Substitutions in a nanobody against a bacterial ThiS family protein

The surface that this nanobody (VHH) covers on its target, a bacterial ThiS family protein, spans polar and acidic strands, the neighbouring loops and a helical stretch bearing a phenylalanine. All structures here are computed, and every outcome is a prediction drawn from a modelled interface, not a measurement.

Target sequence: MPITIKLTTNFLRREAGFGDYEVPERVKTVSDFLAHMGKRTGFLFTNAGGTRLRPDIELTLNDKDIAFFPKGIQTPLKEGDALDISLTPLGGG

Starting nanobody: EVQLVESGGGLVQTGDSLRLSCAASGSFSSYGSVAWFRQAPGKQRELVARVRRSGDIKYADFAKVRFTISRDTAKQTVYLQMSSLRPEDTAVYYCAVASDSEGYWGQGTQVTVSS

In silico complex, binder last:
């Protein structure tokens, strides 16, 4: 059964959408989701290997930055999870 | 490699205020989210507050009224101002930063609130 997450972004809004997003069954983790969205949008969210988030991308799962989860972007997605993906330029302060 | 040092913990009385500080060894302009967590004995570590690079702030429900997170990027320092402290706020408080999908944690500072 595919799961549904609540997706929000500050960029790629037409491509990514707002609100409920039905996630393909093959997508199990946040990392899998980023690869899925990369194919859909043409936007690169991670390094080439899919192991590290780009430094200018901030990602929260249920309002907690993904970096604070023990598995990082390998954290499993669950039905009803809230995922926010934000592009925030580096530099400045 | 990020190194974080918390300070400002201690033993205080119910109703007191306390300001925790977290100094980072690197440049905050390179970091993503910065956060405070706490862990009481026998409990899971829980988010207290976080601030994104954009300035967006979130608080746990228990912290919304009594605690304030702030960041001074010039001083490479993050603060947690705690007021109206209660015995249930007793915990080890940890500073954490996100960088490139990795979380870096300080060693923690003990806060003990007596009746």
């Amino acid at each position: 059964m595919p799961i549904t997450i609540k997706l929000t972004t500050n960029f790629l809004r037409r491509e990514a959408g707002f609100g409920d997003y039905e996630v393909p069954e093959r997508v199990k983790t946040v990392s899998d989701f980023l690869a899925h969205m990369g194919k859909r949008t043409g936007f690169l969210f991670t390094n080439a290997g899919g192991t590290r988030l780009r430094p200018d991308i901030e990602l929260t799962l249920n309002d907690k930055d993904i970096a604070f989860f023990p598995k990082g972007i390998q954290t499993p997605l669950k039905e009803g999870d809230a995922l926010d993906i934000s592009l925030t330029p580096l530099g400045g302060g | 490699e990020v190194q974080l040092v918390e300070s400002g913990g201690g033993l205080v009385q119910t109703g007191d205020s306390l300001r925790l500080s977290c100094a980072a060894s690197g440049s905050f302009s390179s970091y993503g989210s910065v956060a405070w967590f706490r862990q009481a004995p026998g409990k899971q570590r829980e988010l207290v507050a976080r601030v994104r690079r954009s300035g967006d702030i979130k608080y746990a429900d228990f912290a919304k009224v009594r605690f304030t997170i702030s960041r001074d990027t010039a001083k490479q320092t993050v603060y947690l101002q705690m007021s109206s402290l209660r015995p249930e706020d007793t915990a080890v408080y940890y500073c954490a930063v996100a960088s490139d999908s990795e979380g870096y944690w300080g060693q923690g500072t003990q806060v003990t609130v007596s009746s």

Numbering is sequential along each chain and follows no antibody scheme. At the start, the binder's CDR2 faces the strands around target E58, while CDR3 and framework residues gather around target F68. Each round modifies the template, meaning the best design so far, and is compared with it.

Round 1. S33R, S54Y and V97A are made together. Binder S33 in CDR1 rests against target D65, S54 in CDR2 grazes target E58 and T88, and V97 in CDR3 grazes target F68. Predicted affinity after these substitutions is reduced, and the template stays. The variant has no reliable pose from which to read contacts. Arginine and tyrosine may crowd places that held serine, but the three effects cannot be separated.

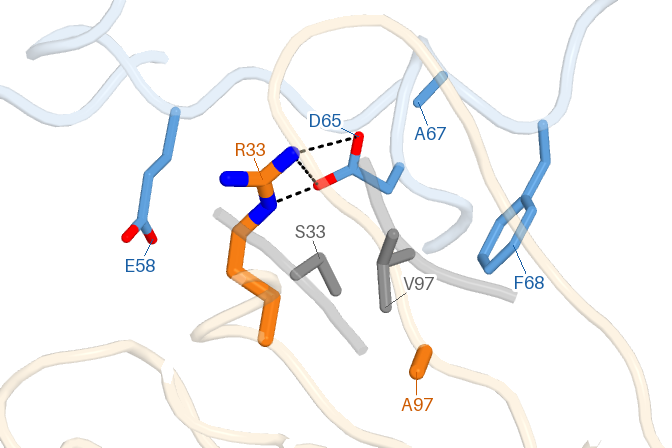
S33R and V97A near target E58, D65, A67 and F68, with old side chains in gray, new ones in orange and target residues in blue. Dashes in these pictures mark polar contacts in a single prediction; the description keeps to bonds found in a majority of the models.

Round 2. S101Y replaces a CDR3 serine that hydrogen-bonds to the backbone of target L53. With this substitution, predicted binding suffers, and the serine is kept. The model cannot place the variant with confidence. Tyrosine carries its hydroxyl much farther out, so it may be too long to meet this backbone as serine does.

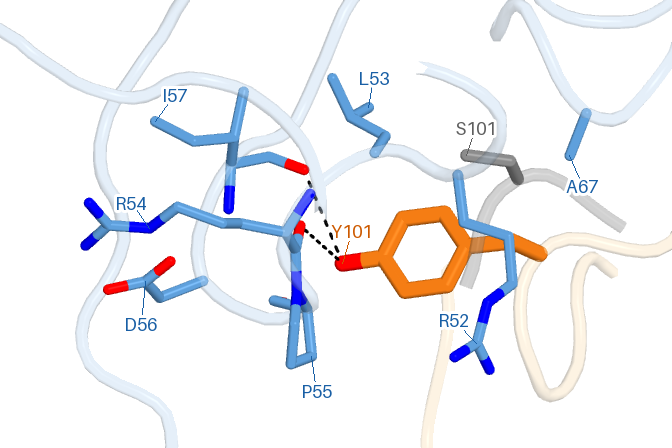
S101Y beside the target stretch from R52 to I57.

Round 3. S33I, R52V and S54F alter CDR1 and CDR2. Binder S33 lies against target D65, and S54 brushes target E58 and T88. Binder R52 lies along target E58, hydrogen-bonds to T60 and S86, and forms a salt bridge with D84. The variant is predicted to be far less able to bind and is dropped. No dependable pose emerges. Valine can supply none of the arginine's polar side-chain bonds, a plausible cause, although the other substitutions may contribute.

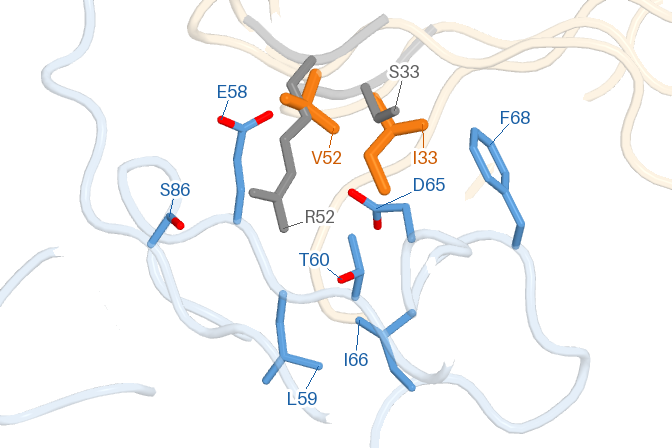
R52V and S33I overlaid on the template's pose, near target E58, T60, D65 and S86.

Round 4. S29I, S33E and R53E come next. Binder S29 in CDR1 has no lasting target contact, and S33 touches target D65. Binder R53 in CDR2 hydrogen-bonds to the backbone of target P55 and T88, and through its own backbone to target E58. Computed affinity is greatly reduced, so the template stands. The pose is uncertain. The new glutamates may be repelled by target D65 and E58, and glutamate cannot donate hydrogen bonds as arginine does.

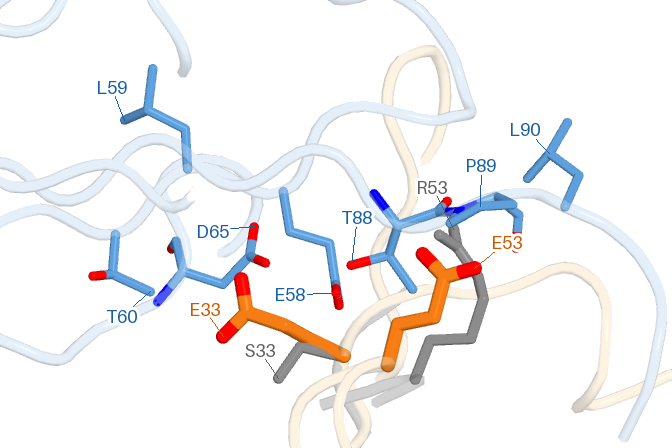
R53E and S33E overlaid on the template's pose, near target E58, D65, T88 and P89.

Round 5. Y31F removes the hydroxyl from a CDR1 tyrosine that has no persistent target contact. Modelled binding is essentially unaffected, and the substitution is not carried forward. The phenylalanine also stays clear of the target. Binder R52 loses its hydrogen bond to target T60, which suggests that this particular bond can be spared.

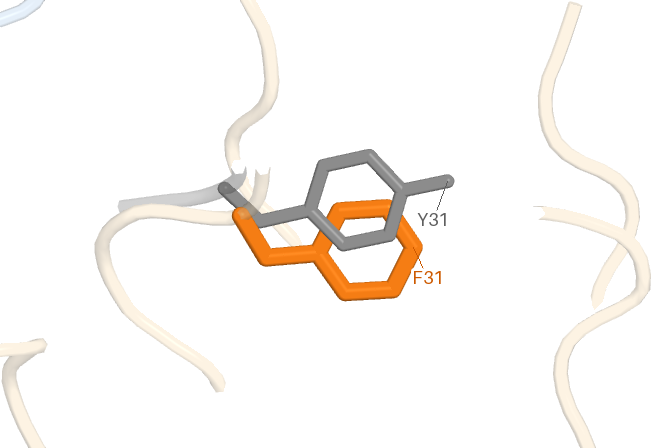
Y31F, with no target residue close enough to be drawn.

Round 6. S29H, S54R and G103M touch all three CDRs. Binder S29 is out of steady contact, S54 skims target E58 and T88, and G103 in CDR3 makes a backbone-to-backbone hydrogen bond with target A67. This variant is expected to be much less able to bind and is set aside. It has no trustworthy pose. A glycine so close to the target may leave little room for methionine, but this round does not isolate that effect.

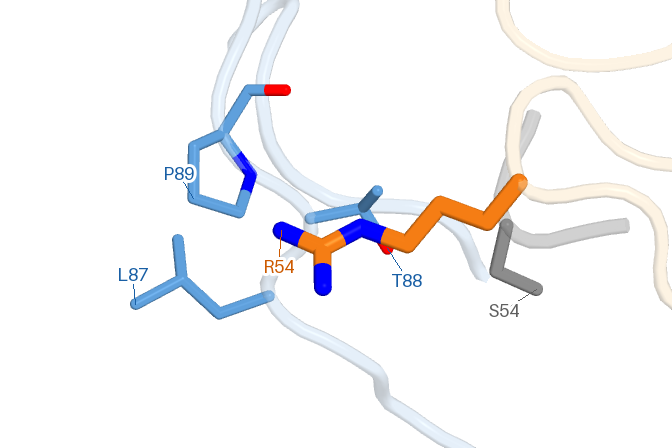
S54R overlaid on the template's pose, near target L87, T88 and P89.

Round 7. V97P, D100M and S101Q all fall in CDR3. Binder V97 grazes target F68, the backbone of D100 hydrogen-bonds to target R52, and S101 bonds to the backbone of target L53. Predicted affinity falls sharply, and the template is unchanged. The modelled placement is unreliable. Proline at the base of CDR3 could distort the loop, and both other substitutions alter residues that bond to the target.

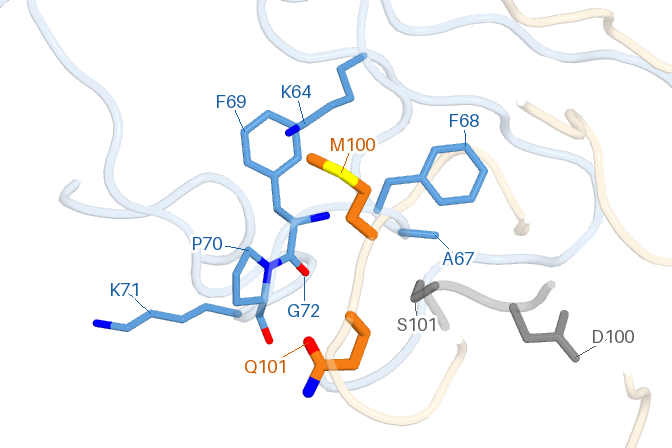
D100M and S101Q overlaid on the template's pose, with target K64, A67, F68 and F69 among the residues drawn.

Round 8. S30R changes a CDR1 serine with no regular target contact. Here predicted binding improves, and the variant becomes the template. R30 makes no regular contact either, though binder R53 gains a hydrogen bond to the backbone of target P89. The benefit may be indirect, through loop shape or added positive charge facing an acidic site, but the contacts do not settle it.

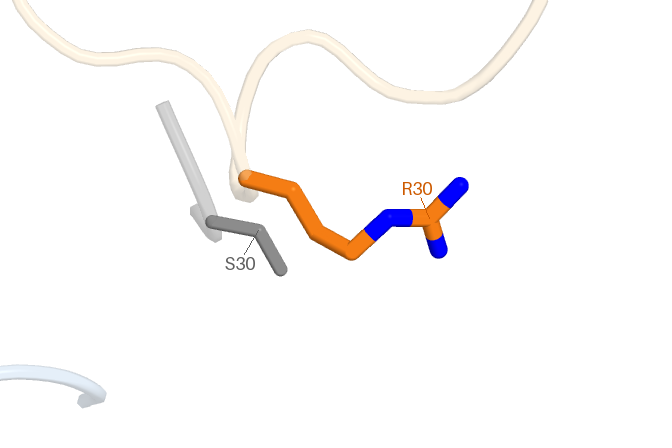
S30R, with no target residue near enough to be shown.

Round 9. K58R in CDR2 joins V97I, S99L and S101H in CDR3. Binder K58 rests against target D63, V97 brushes target F68, S99 has no stable contact, and S101 bonds to the backbone of target L53. The variant is predicted to be better able to bind, and all four substitutions enter the template.

R58 keeps the contact with target D63 and adds a salt bridge, while binder R50 gains a hydrogen bond to the D63 backbone. H101 lies against target L53 and bonds to the backbone of target R54. I97 still only brushes F68, and L99 stays clear. Binder D100 and E102 lose their hydrogen bond and salt bridge, respectively, to target R52. Arginine's broad charged tip and histidine's compact polar ring plausibly suit their sites, though neither is tested alone.

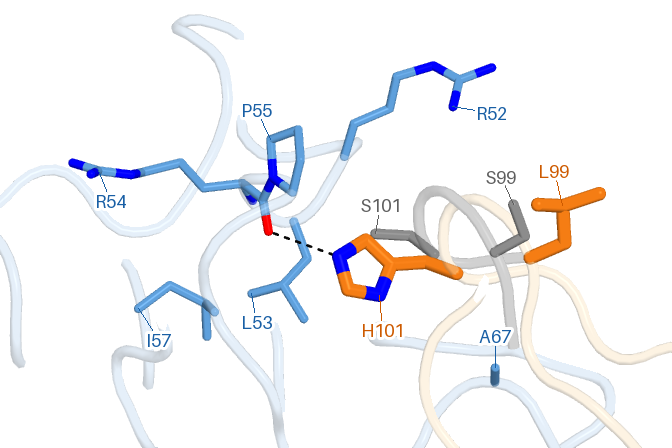
S101H and S99L near target R52, L53, R54 and I57.

Round 10. G103L replaces the CDR3 glycine whose backbone bonds to that of target A67. Computed affinity after this substitution is much reduced, and the glycine stays. No convincing pose is found. As the only change, leucine accounts for the result, perhaps because its projecting side chain, like methionine's earlier, does not fit beside target A67 and F68.

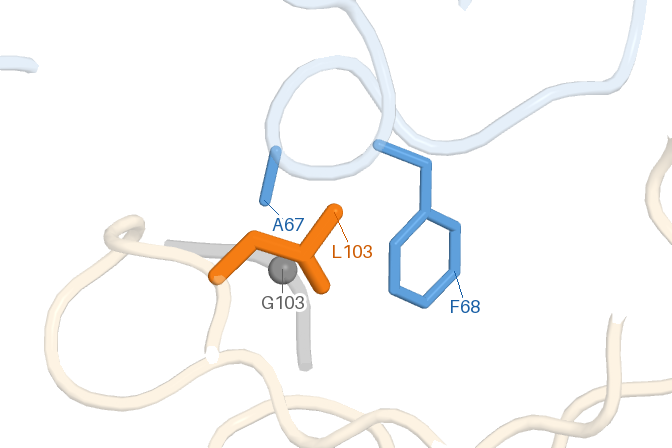
G103L beside target A67 and F68.

Round 11. S33G, R52K, R58Q and H101R are combined. Binder S33 touches target D65, and R52 engages target E58, T60, D84 and S86. Binder R58 forms a salt bridge with target D63, and H101 meets target L53 and the R54 backbone. Modelled binding suffers badly, and the variant is discarded. Its pose is unresolved. Glutamine cannot keep the salt bridge and lysine offers fewer hydrogen-bond donors than arginine, so several losses may add up.

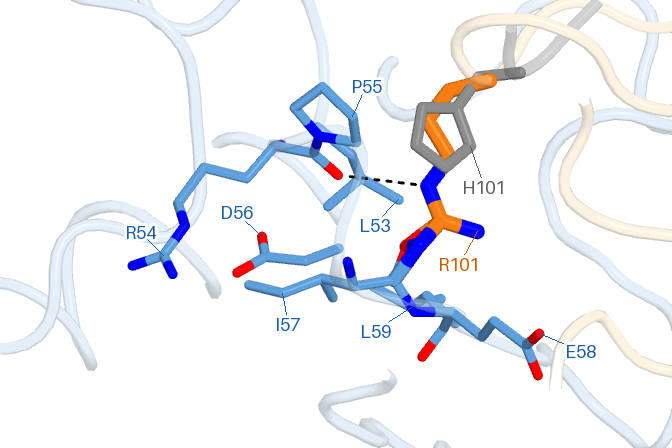
H101R beside the target stretch from L53 to L59.

Round 12. R53Y replaces the CDR2 arginine that touches target T88, hydrogen-bonds to the backbone of target P55, T88 and P89, and bonds through its own backbone to E58. The variant is expected to be less able to bind, so R53 remains. Tyrosine preserves the E58 bond and the T88 packing but loses the bonds to the P55, T88 and P89 backbone. Binder R52 gains a salt bridge with target E58 and loses its bond to T60. Packing alone seems a poor substitute for a flexible side chain that can donate to several backbone carbonyls.

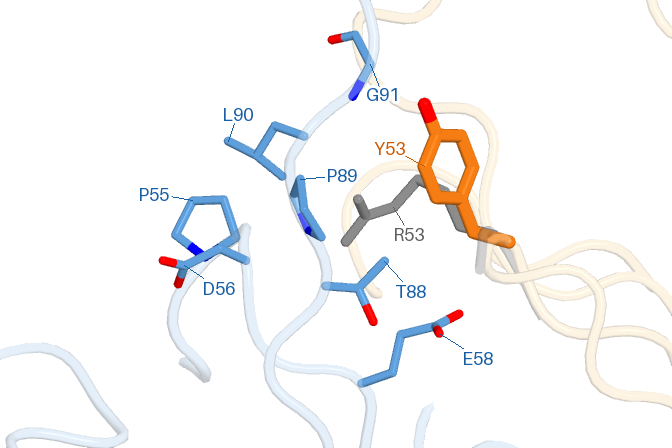
R53Y near target P55, E58, T88 and P89.

Round 13. S29L and G103P accompany I97V, which restores the original valine. Binder S29 has no sustained contact, I97 grazes target F68, and G103 bonds to the backbone of target A67. Predicted affinity is improved, and this variant becomes the template.

P103 gives up the A67 bond and sits against target F68, while L29 stays out of contact and V97 only grazes F68. Binder L47 now meets target K64, and A98 takes up the contact with target D65 as S33 loses it. Binder R53 also loses its bond to target P55. Proline's compact ring may fit against the phenylalanine where leucine and methionine would protrude, and may stiffen CDR3, but its share of the gain is not isolated.

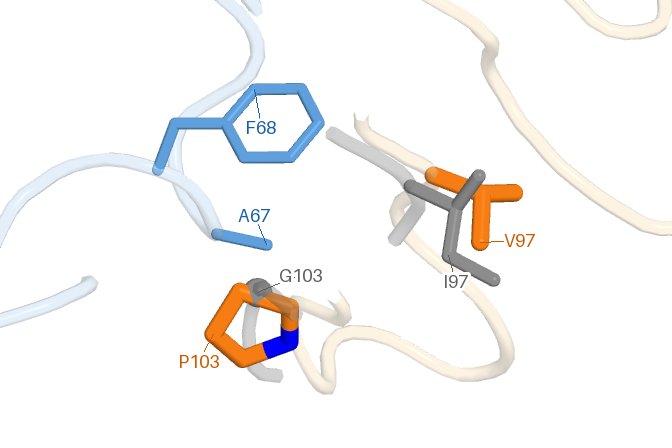
G103P and I97V near target A67 and F68.

Round 14. Y31A, S33D and E102P change residues at the fringe of the interface. Binder Y31 skims target L90, S33 skims target E58, D65 and F68, and E102 in CDR3 skims target A67. Computed binding suffers heavily, and the template is retained. The variant cannot be placed reliably. Aspartate near target E58 and D65 may be repelled, and a second consecutive proline may strain CDR3.

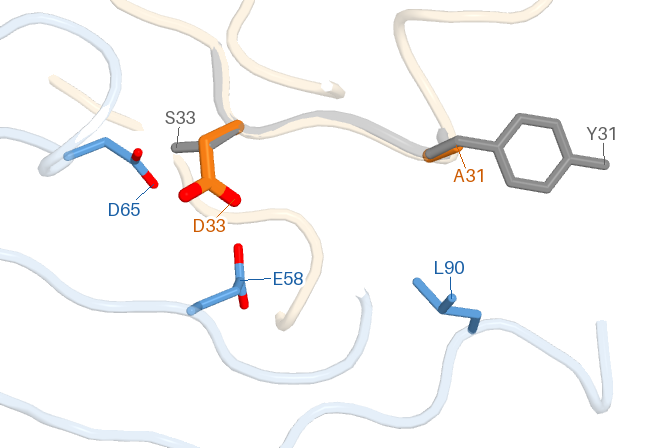
S33D and Y31A overlaid on the template's pose, near target E58, D65 and L90.

Round 15. Y31M, R52K and H101L are made together. Binder Y31 lightly touches target L90. Binder R52 bonds to target T60, S86 and the backbone of E58 and D84, and forms the D84 salt bridge. H101 lies against target L53 and bonds to the backbone of target R54 and I57. The variant is predicted to be far less able to bind and is not kept.

M31 has no steady contact. K52 retains the D84 salt bridge and S86 bond, but loses the backbone bonds and only rests against T60. L101 nestles against target R52, L53 and I73 without hydrogen bonds, and binder R50 gains a salt bridge with target D63. The pattern suggests that charge and hydrophobic contact do not make up for lost bonds to the target's backbone, though no single substitution can be blamed.

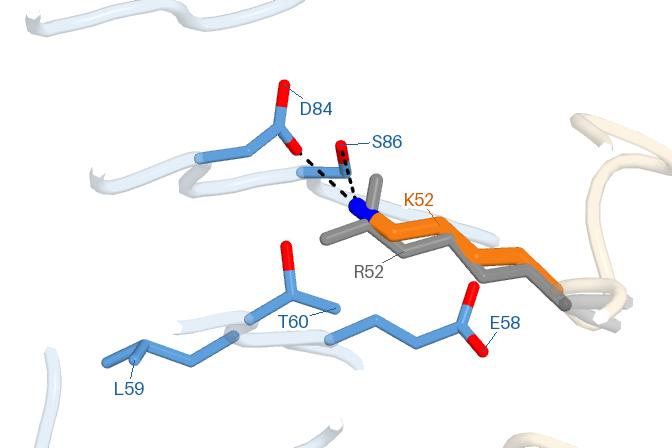
R52K near target E58, T60, D84 and S86.

Round 16. D100W replaces a CDR3 aspartate that just reaches target R52 and P55. Predicted affinity is about unchanged, and the template stays. W100 lies against target P55 and L90, binder R53 regains its bond to the P55 backbone, and P103 adds contact with target A67. The contacts do not explain why these additions bring no clear gain.

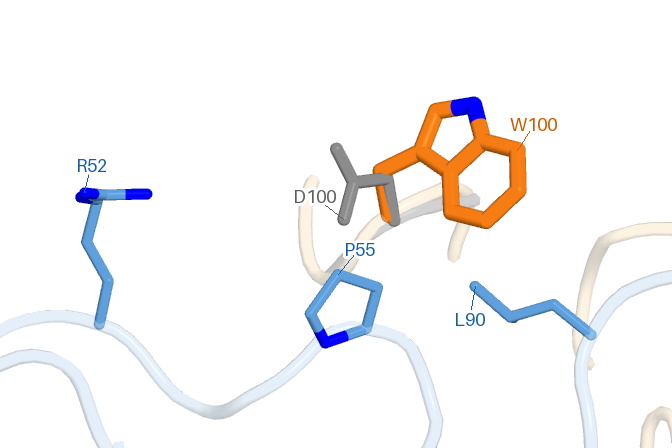
D100W near target R52, P55 and L90.

The best design is the one from round 13, carrying S29L, S30R, K58R, S99L, S101H and G103P. It is predicted to bind far better than the starting nanobody, with moderate confidence in the modelled interface.

Final nanobody: EVQLVESGGGLVQTGDSLRLSCAASGSFLRYGSVAWFRQAPGKQRELVARVRRSGDIRYADFAKVRFTISRDTAKQTVYLQMSSLRPEDTAVYYCAVALDHEPYWGQGTQVTVSS

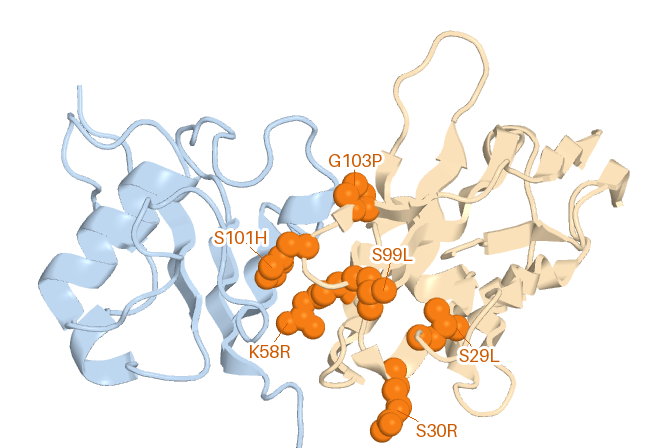
The whole final complex, with the target in pale blue, the binder in pale orange and side chains that differ from the start as orange spheres.

Against this target, the predictions favor long, positively charged hydrogen-bond donors in CDR2. Binder R52 spans target E58, T60, D84 and S86, R53 reaches target E58 and the T88 backbone, and R50 and R58 hold target D63. They also favor a nonpolar cradle for target F68, formed by binder A35, F37, A96, A98, P103 and W105, with F37 and L47 against target K64. At binder position 101, a modest polar side chain such as histidine suits the target backbone around R54. Arginine at position 30 is favored despite making no steady contact.

The predictions argue against tyrosine at binder positions 53 and 101 and leucine at 103, each tested alone. More tentatively, since the evidence comes from combined substitutions, they argue against replacing binder R52, even with lysine, altering S33, enlarging S54, or placing acidic side chains near target E58 and D65.